Designing a minibinder for a YwqK family antitoxin

The target is a toxin-antitoxin system YwqK family antitoxin from Paenibacillaceae.

Target sequence: MEKIVDEEMLDYDDDIRTYCDQPFTGIGYVKYPNGVTKRETHYKDGFPHGFRREWFPNGKIQTEYELRRGKVHGRRTYWHSNDSIRSIGHYEWGVELDYTEWSENGELIEKRKLDPESPDSNYKILLKFREHYSKYENL

Starting binder sequence: MKKELTGEDRAEIEELIPLLARYMNENMGVDPDDESDRRDGGFSLREMLDFLEDVFQDPDFDSEELRRILRR

Here is the predicted structure of the unmutated complex.
């Protein structure tokens, strides 16, 4: 049974979320004053790991994204308040790989893609993050 | 093959911490106006030190190239 707690029951020990002085594994939630869930975050060993979801005050989904060891790792989706997709991006260790954004009417606003050949791109630091974080994939 | 860190390496790592912190805030999908994103999506001092020590132990690492990337 997953432990599900209000985030005000959690503390920080440096960058680790704790519950009863132990690294937290479970689900933390935040609610709006009206009781509607605002945010839900999955944690593993004190770090966001799995999914984080956020909702508008009216209960409709606003954001969903995957996390690993506290970093965006996977797909990040935002919605407009009319339930249409606002943006989809893909990330690795927090580094944006690609990103597409649309208007409420579905018109393309922007499209970006990480260019490994560009001297100004984040590709080189992504390679260092990949190497650095490989040690945590076996723990 | 990892090299040992010198006092000069550690001094350079200390200089790079604020550059790395700024780079992460500006480039890593962290929304600075979202309190939860700042706390959970950013890098702690411990994480930044661990990262920099790891890359400095690589004998092929070019610290000037990293500095240029972080200043972009």
């Amino acid at each position: 049974m997953e432990k599900i707690v209000d985030e005000e029951m959690l503390d920080y020990d440096d960058d680790i979320r704790t519950y009863c002085d132990q690294p937290f594994t479970g689900i933390g939630y935040v609610k709006y004053p009206n009781g509607v869930t605002k945010r839900e975050t999955h944690y593993k060993d004190g770090f966001p790991h799995g999914f984080r979801r956020e909702w508008f005050p009216n209960g409709k989904i606003q954001t969903e994204y995957e996390l690993r060891r506290g970093k965006v790792h996977g797909r990040r989706t935002y919605w407009h308040s009319n339930d249409s997709i606002r943006s989809i991006g893909h990330y690795e260790w927090g580094v944006e790989l690609d990103y597409t954004e649309w208007s409420e009417n579905g018109e393309l606003i922007e499209k970006r893609k990480l260019d490994p050949e560009s001297p100004d791109s984040n590709y080189k630091i992504l390679l260092k993050f990949r190497e650095h974080y490989s040690k945590y994939e076996n723990l | 093959m990892k090299k040992e860190l010198t006092g000069e390496d550690r001094a350079e790592i200390e200089e790079l911490i604020p550059l790395l912190a700024r780079y992460m805030n500006e480039n890593m999908g962290v929304d600075p106006d979202d309190e939860s994103d700042r706390r959970d999506g950013g890098f702690s001092l411990r994480e930044m030190l661990d990262f920099l020590e790891d890359v400095f132990q690589d004998p092929d690492f070019d610290s000037e190239e990293l500095r240029r990337i972080l200043r972009r």

All structures and changes in binding described here are computed predictions, not measurements.

1. With the substitution G41A, the binder is predicted to bind about as strongly as the starting design. G41, in the binder's second helix, only grazes target G70 and K71. Alanine brings a backbone hydrogen bond with that lysine, and binder D40 gains a salt bridge to target R17. The new contacts yield no clear advantage, so the starting design stays.

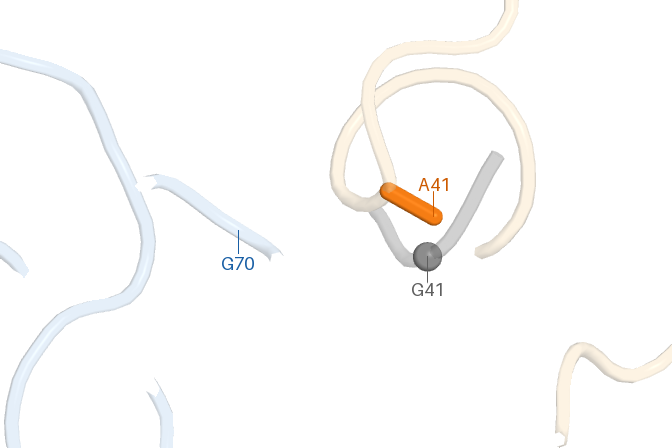
G41A beside target G70, with the old residue in gray, the new one in orange and the target's residues in blue. Dashes in these pictures mark polar contacts in a single prediction; only those that persist from model to model count as bonds in the text.

2. Applied together, R39Y and E47K are predicted to be very harmful to binding. In the starting binder, R39 in helix 2 rests on target Y12, while E47 in helix 3 forms a salt bridge with target K71 near target D15. The variant cannot be placed reliably on the target. A lysine facing target K71 may be repelled, but either substitution could be responsible, and both are dropped.

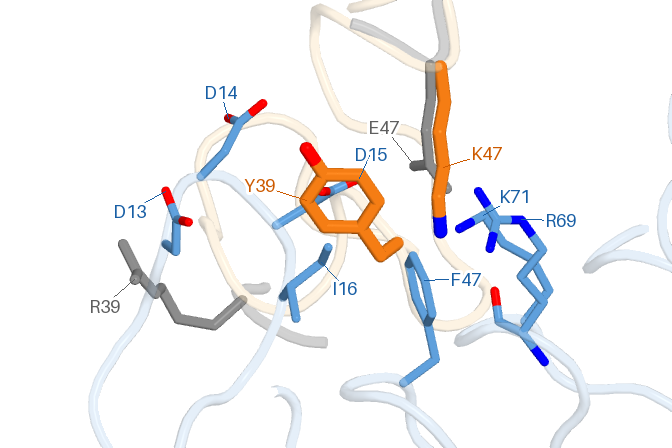
R39Y and E47K laid onto the earlier design's pose, near target D14, D15 and K71.

3. The D54Y and L66I variant is expected to associate less readily than the starting design. Binder D54, in helix 3, hydrogen bonds to target H132, whereas tyrosine leans against target E131 and bonds there instead. In helix 4, isoleucine makes fuller contact with target I125 than leucine does. Losing the histidine bond may outweigh these gains, though the two effects are not separated. Neither substitution is kept.

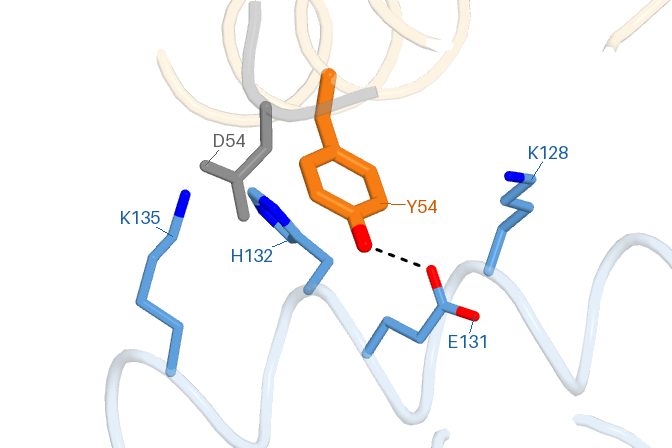
D54Y among target K128, E131, H132 and K135.

4. With R39L and G41R, both in helix 2, predicted binding is stronger than for the starting design. Leucine preserves the contact with target Y12. Arginine reaches where glycine cannot, lying against target R52 and Y65 and hydrogen bonding to the tyrosine. Filling this space may be worth the cost of a positive charge near target R52 and R76, although the leucine could also contribute. This becomes the best design so far.

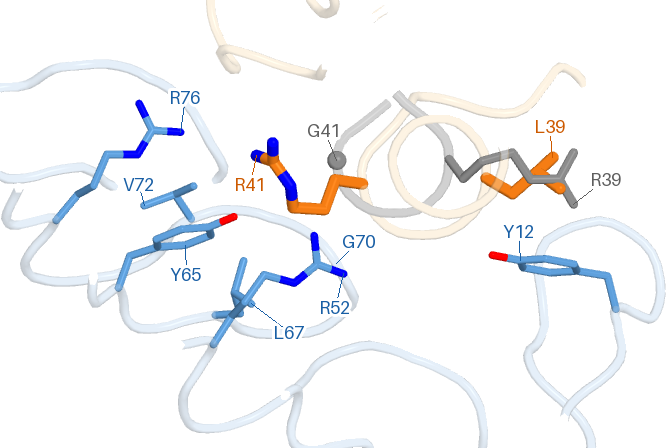
R39L and G41R with nearby target residues, including Y12, R52, Y65 and R76.

5. Adding D40A and E47K is predicted to damage binding severely. Binder D40, in helix 2, forms salt bridges with target R17 and R52 and hydrogen bonds with target Y12 and Y43, none of which an alanine side chain can make. E47K again reverses the charge facing target K71. No dependable bound arrangement emerges, plausibly because the binder needs one or both acids, and the pair is discarded.

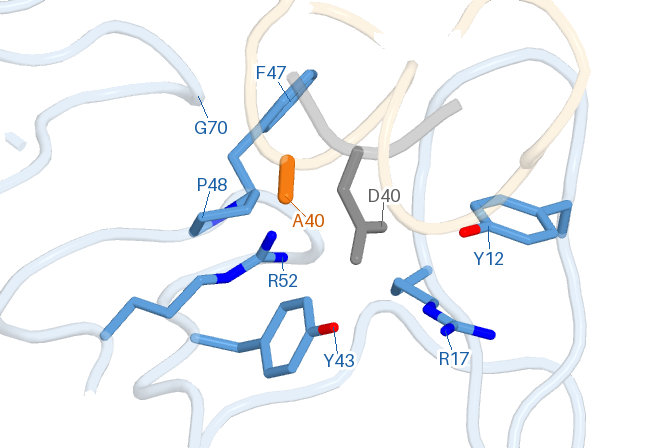
D40A laid onto the earlier design's pose, near target Y12, R17, Y43 and R52.

6. The S36T variant is expected to associate more readily than the best design so far. In the binder's helix 2, serine has a hydrogen bond to target R39 and a backbone hydrogen bond with target Y12. Threonine trades these for contact with target R52, while binder F51 gains contact with target I125. The extra methyl group may help the helix sit more snugly. T36 is carried forward.

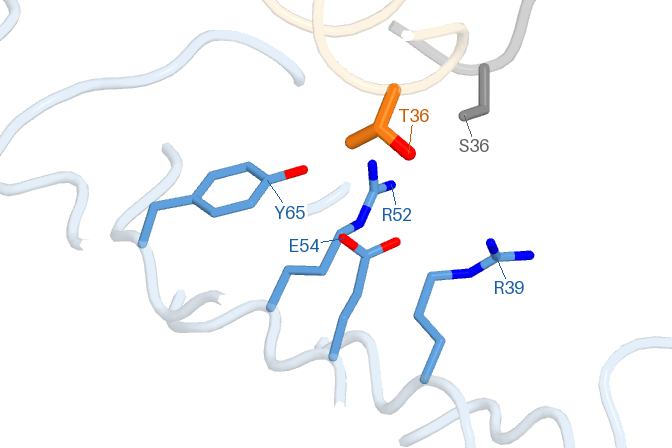
S36T near target R39, R52, E54 and Y65, with the old binder laid onto the new pose.

7. With M24R and F43M, modelled binding is weaker than for the best design so far. Binder M24, in helix 1, just brushes target F129, and arginine finds no lasting partner. Binder F43, in the loop after helix 2, lies against target K71 and F129, but methionine retains only the latter. An aromatic ring may span this patch better, or the new charge may suit it poorly. Both substitutions are left behind.

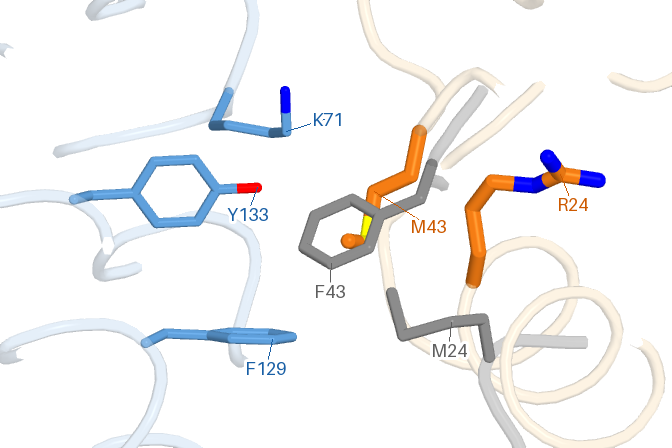
M24R and F43M beside target K71, F129 and Y133.

8. On its own, Y23H in helix 1 is predicted to benefit binding. Histidine keeps the tyrosine's hydrogen bond to target N122 but gives up its contact with target I125. The binder shifts, so that its M24 meets that isoleucine, its N27 also bonds to target N122, and its M28 regains a backbone hydrogen bond with target R76. The smaller ring may let the helix settle more favorably. H23 joins the best design so far.

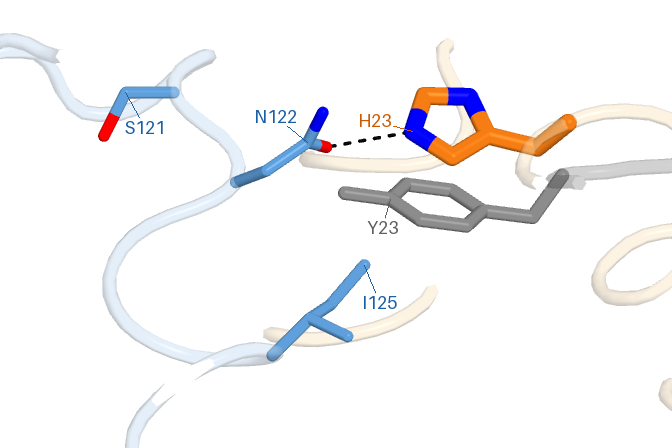
Y23H beside target S121, N122 and I125.

9. The E65D variant is expected to associate about as readily as the best design so far. At this position in helix 4, either acid rests against target K124 and forms a salt bridge with it. Preserving the charge pair probably explains why the shorter side chain is tolerated. The substitution is not adopted here.

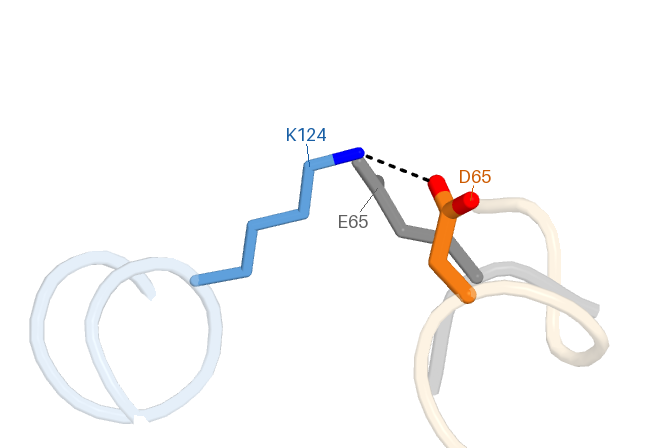
E65D next to target K124.

10. With L19Q, predicted binding is about as strong as for the best design so far. Neither leucine nor glutamine at this helix 1 position makes a persistent contact with the target, which likely explains why the change in polarity matters little. The binder keeps L19.

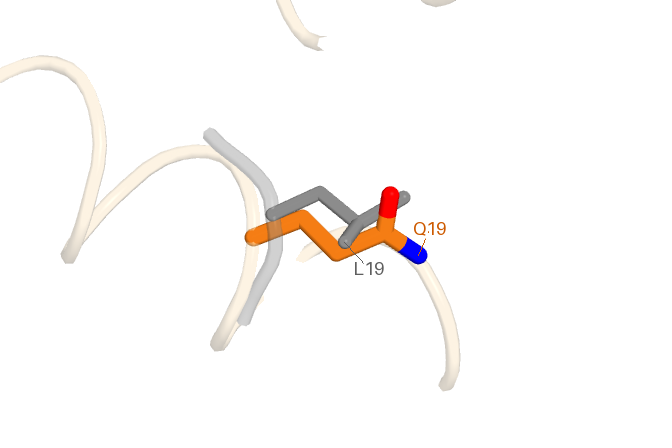
L19Q, with no target residue close enough to be drawn.

11. The helix 1 substitution M28Y is predicted to be highly detrimental to binding. Methionine nestles against target V72 and G94 and has a backbone hydrogen bond with target R76. Tyrosine touches target G94 and V95 and loses that bond. The binder also moves, separating its M24 from target I125. A rigid ring seems to fit poorly where a flexible chain can adapt, and M28 stays.

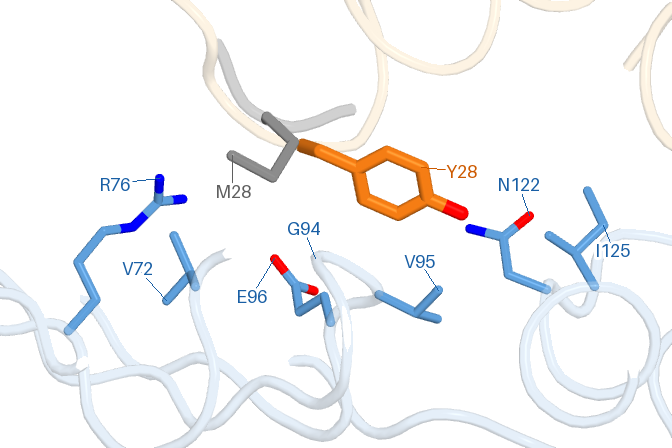
M28Y with nearby target residues, including V72, R76, G94 and V95.

12. The D40W and I69L variant is expected to associate far less readily than the best design so far. Binder D40 has a salt bridge and a backbone hydrogen bond with target R52. Tryptophan loses both and lies against target L67 and G70 as the binder shifts. In helix 4, leucine touches target K124 and I125 just as isoleucine does. That makes D40W the likelier cause, though neither substitution is kept.

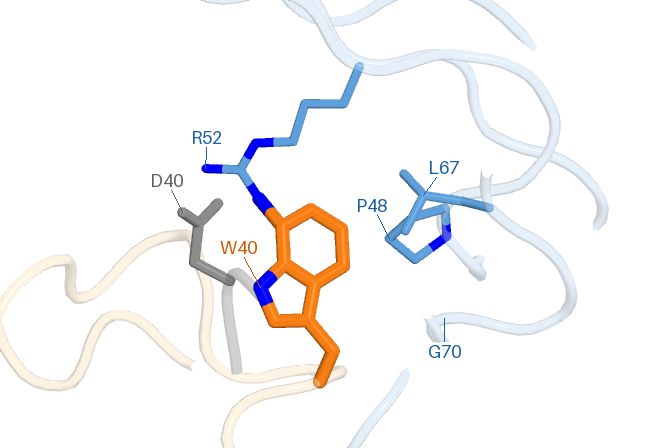
D40W near target P48, R52, L67 and G70, with the old binder laid onto the new pose.

13. With F43V and F51W, computed binding is far weaker than for the best design so far. Binder F43 spans target K71, G94 and F129, while the short valine scarcely reaches the lysine. In helix 3, tryptophan retains the contacts of binder F51 with target K128, F129 and H132. The lost loop contacts offer the simpler explanation, but the larger ring could also carry a cost. Both phenylalanines stay.

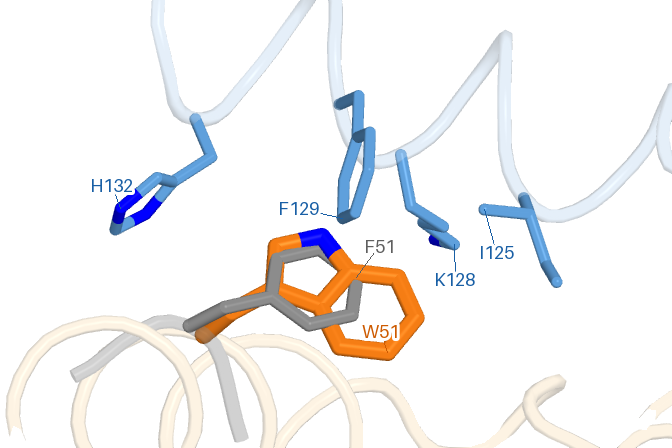
F51W among target I125, K128, F129 and H132.

14. Together, R41M and E65D are predicted to improve binding. By now binder R41 only skims target R52 and Y65, whereas methionine settles against both and against target L67. Binder D65 maintains the salt bridge to target K124. Since E65D alone is about neutral on the same design, methionine probably supplies the gain, filling a partly hydrophobic site without setting a positive charge beside an arginine. Both substitutions are carried forward.

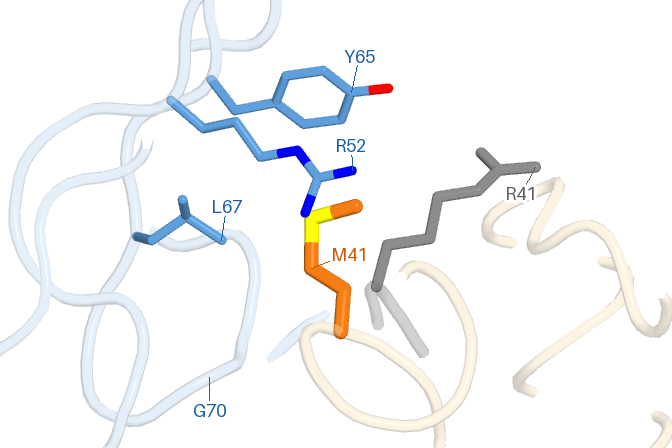
R41M among target R52, Y65, L67 and G70.

15. The F51L and L66R variant is expected to associate much less readily than the best design so far. Leucine at binder position 51 still touches target F129 and H132 but no longer reaches target K128. Arginine at position 66 gives up the contact with target I125, and binder H23 and N27 lose their hydrogen bonds to target N122. Thinning the hydrophobic face may loosen this whole region, though the blame cannot be divided. Neither substitution is retained.

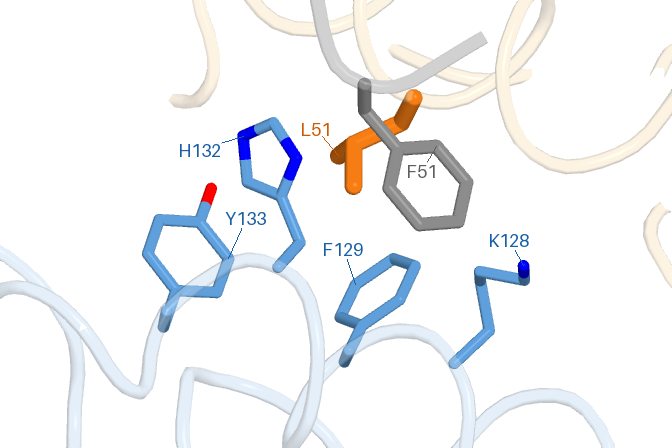
F51L beside target K128, F129, H132 and Y133.

16. Applied alone, D40R is predicted to weaken binding sharply. The aspartate sits against target P48, hydrogen bonds to target Y12 and Y43, and pairs with target R52. Arginine holds no stable contact at all. This site appears to need a compact negative group, consistent with the poor results for the variants carrying alanine or tryptophan here. The binder keeps D40.

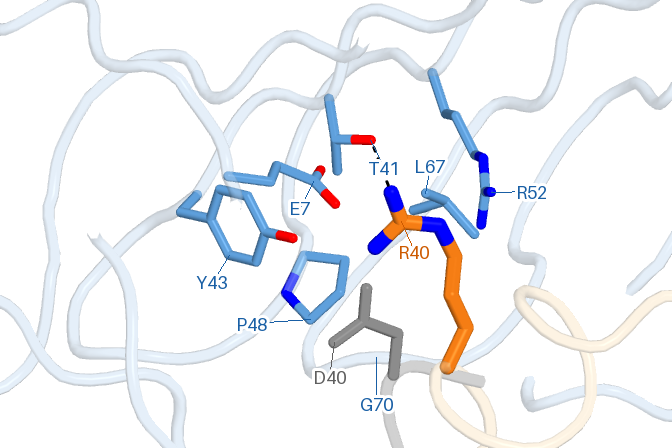
D40R with nearby target residues, including E7, Y43, P48 and R52.

17. With L39A and M41F, predicted binding is much weaker than for the best design so far. Alanine still touches target Y12, and phenylalanine adds target P48 to the methionine's partners. Farther away, binder M24 loses target I125, and binder M28 loses its contacts with target V72 and R76. The local contacts do not explain the drop, although a poorer fit in helix 2 might unsettle helix 1. Both substitutions are dropped.

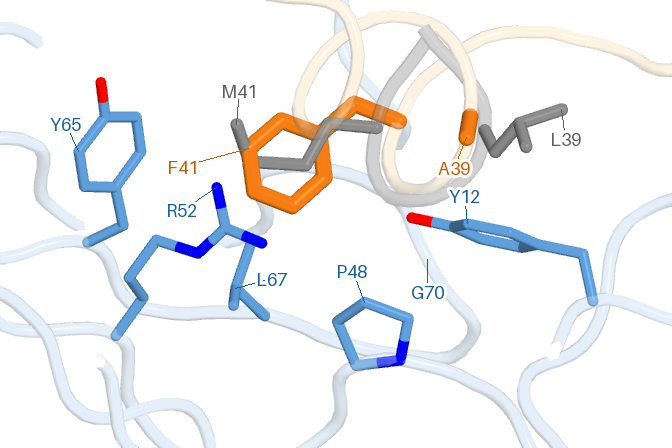
L39A and M41F near target Y12, P48, R52, Y65 and L67.

The best design overall is variant 14, which is predicted to bind far more strongly than the starting design and differs from it by Y23H, S36T, R39L, G41M and E65D.

Final binder sequence: MKKELTGEDRAEIEELIPLLARHMNENMGVDPDDETDRLDMGFSLREMLDFLEDVFQDPDFDSEDLRRILRR

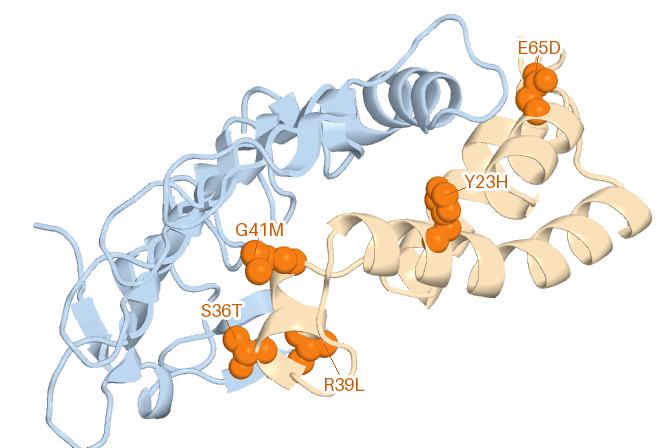
The final complex, with the target in pale blue, the binder in pale orange and the side chains that differ from the start as orange spheres.

For this target, the predictions favor a binder with aspartate at position 40, facing target Y12, Y43 and R52. Beside it, they favor a flexible, uncharged methionine at 41 against target R52, Y65 and L67, along with threonine at 36. Leucine at 39 covers target Y12, though its own contribution is never isolated. In helix 1, the preferred side chains are histidine at 23, bonding to target N122, and methionine at 28, against target V72, Y91 and G94.

The predictions also support keeping a hydrophobic face over target I125 and F129, built around binder M24, F43, F51 and L66, with binder E47 paired to target K71 and binder D54 bonded to target H132. The evidence for these positions comes from paired substitutions, so each is less certain. Binder position 65 accepts either acid, and position 19 tolerates glutamine.

The clearest things to avoid are a positive charge at binder position 40 and a bulky tyrosine at 28. Lysine at 47 and smaller side chains at 43 or 51 also look risky for predicted binding.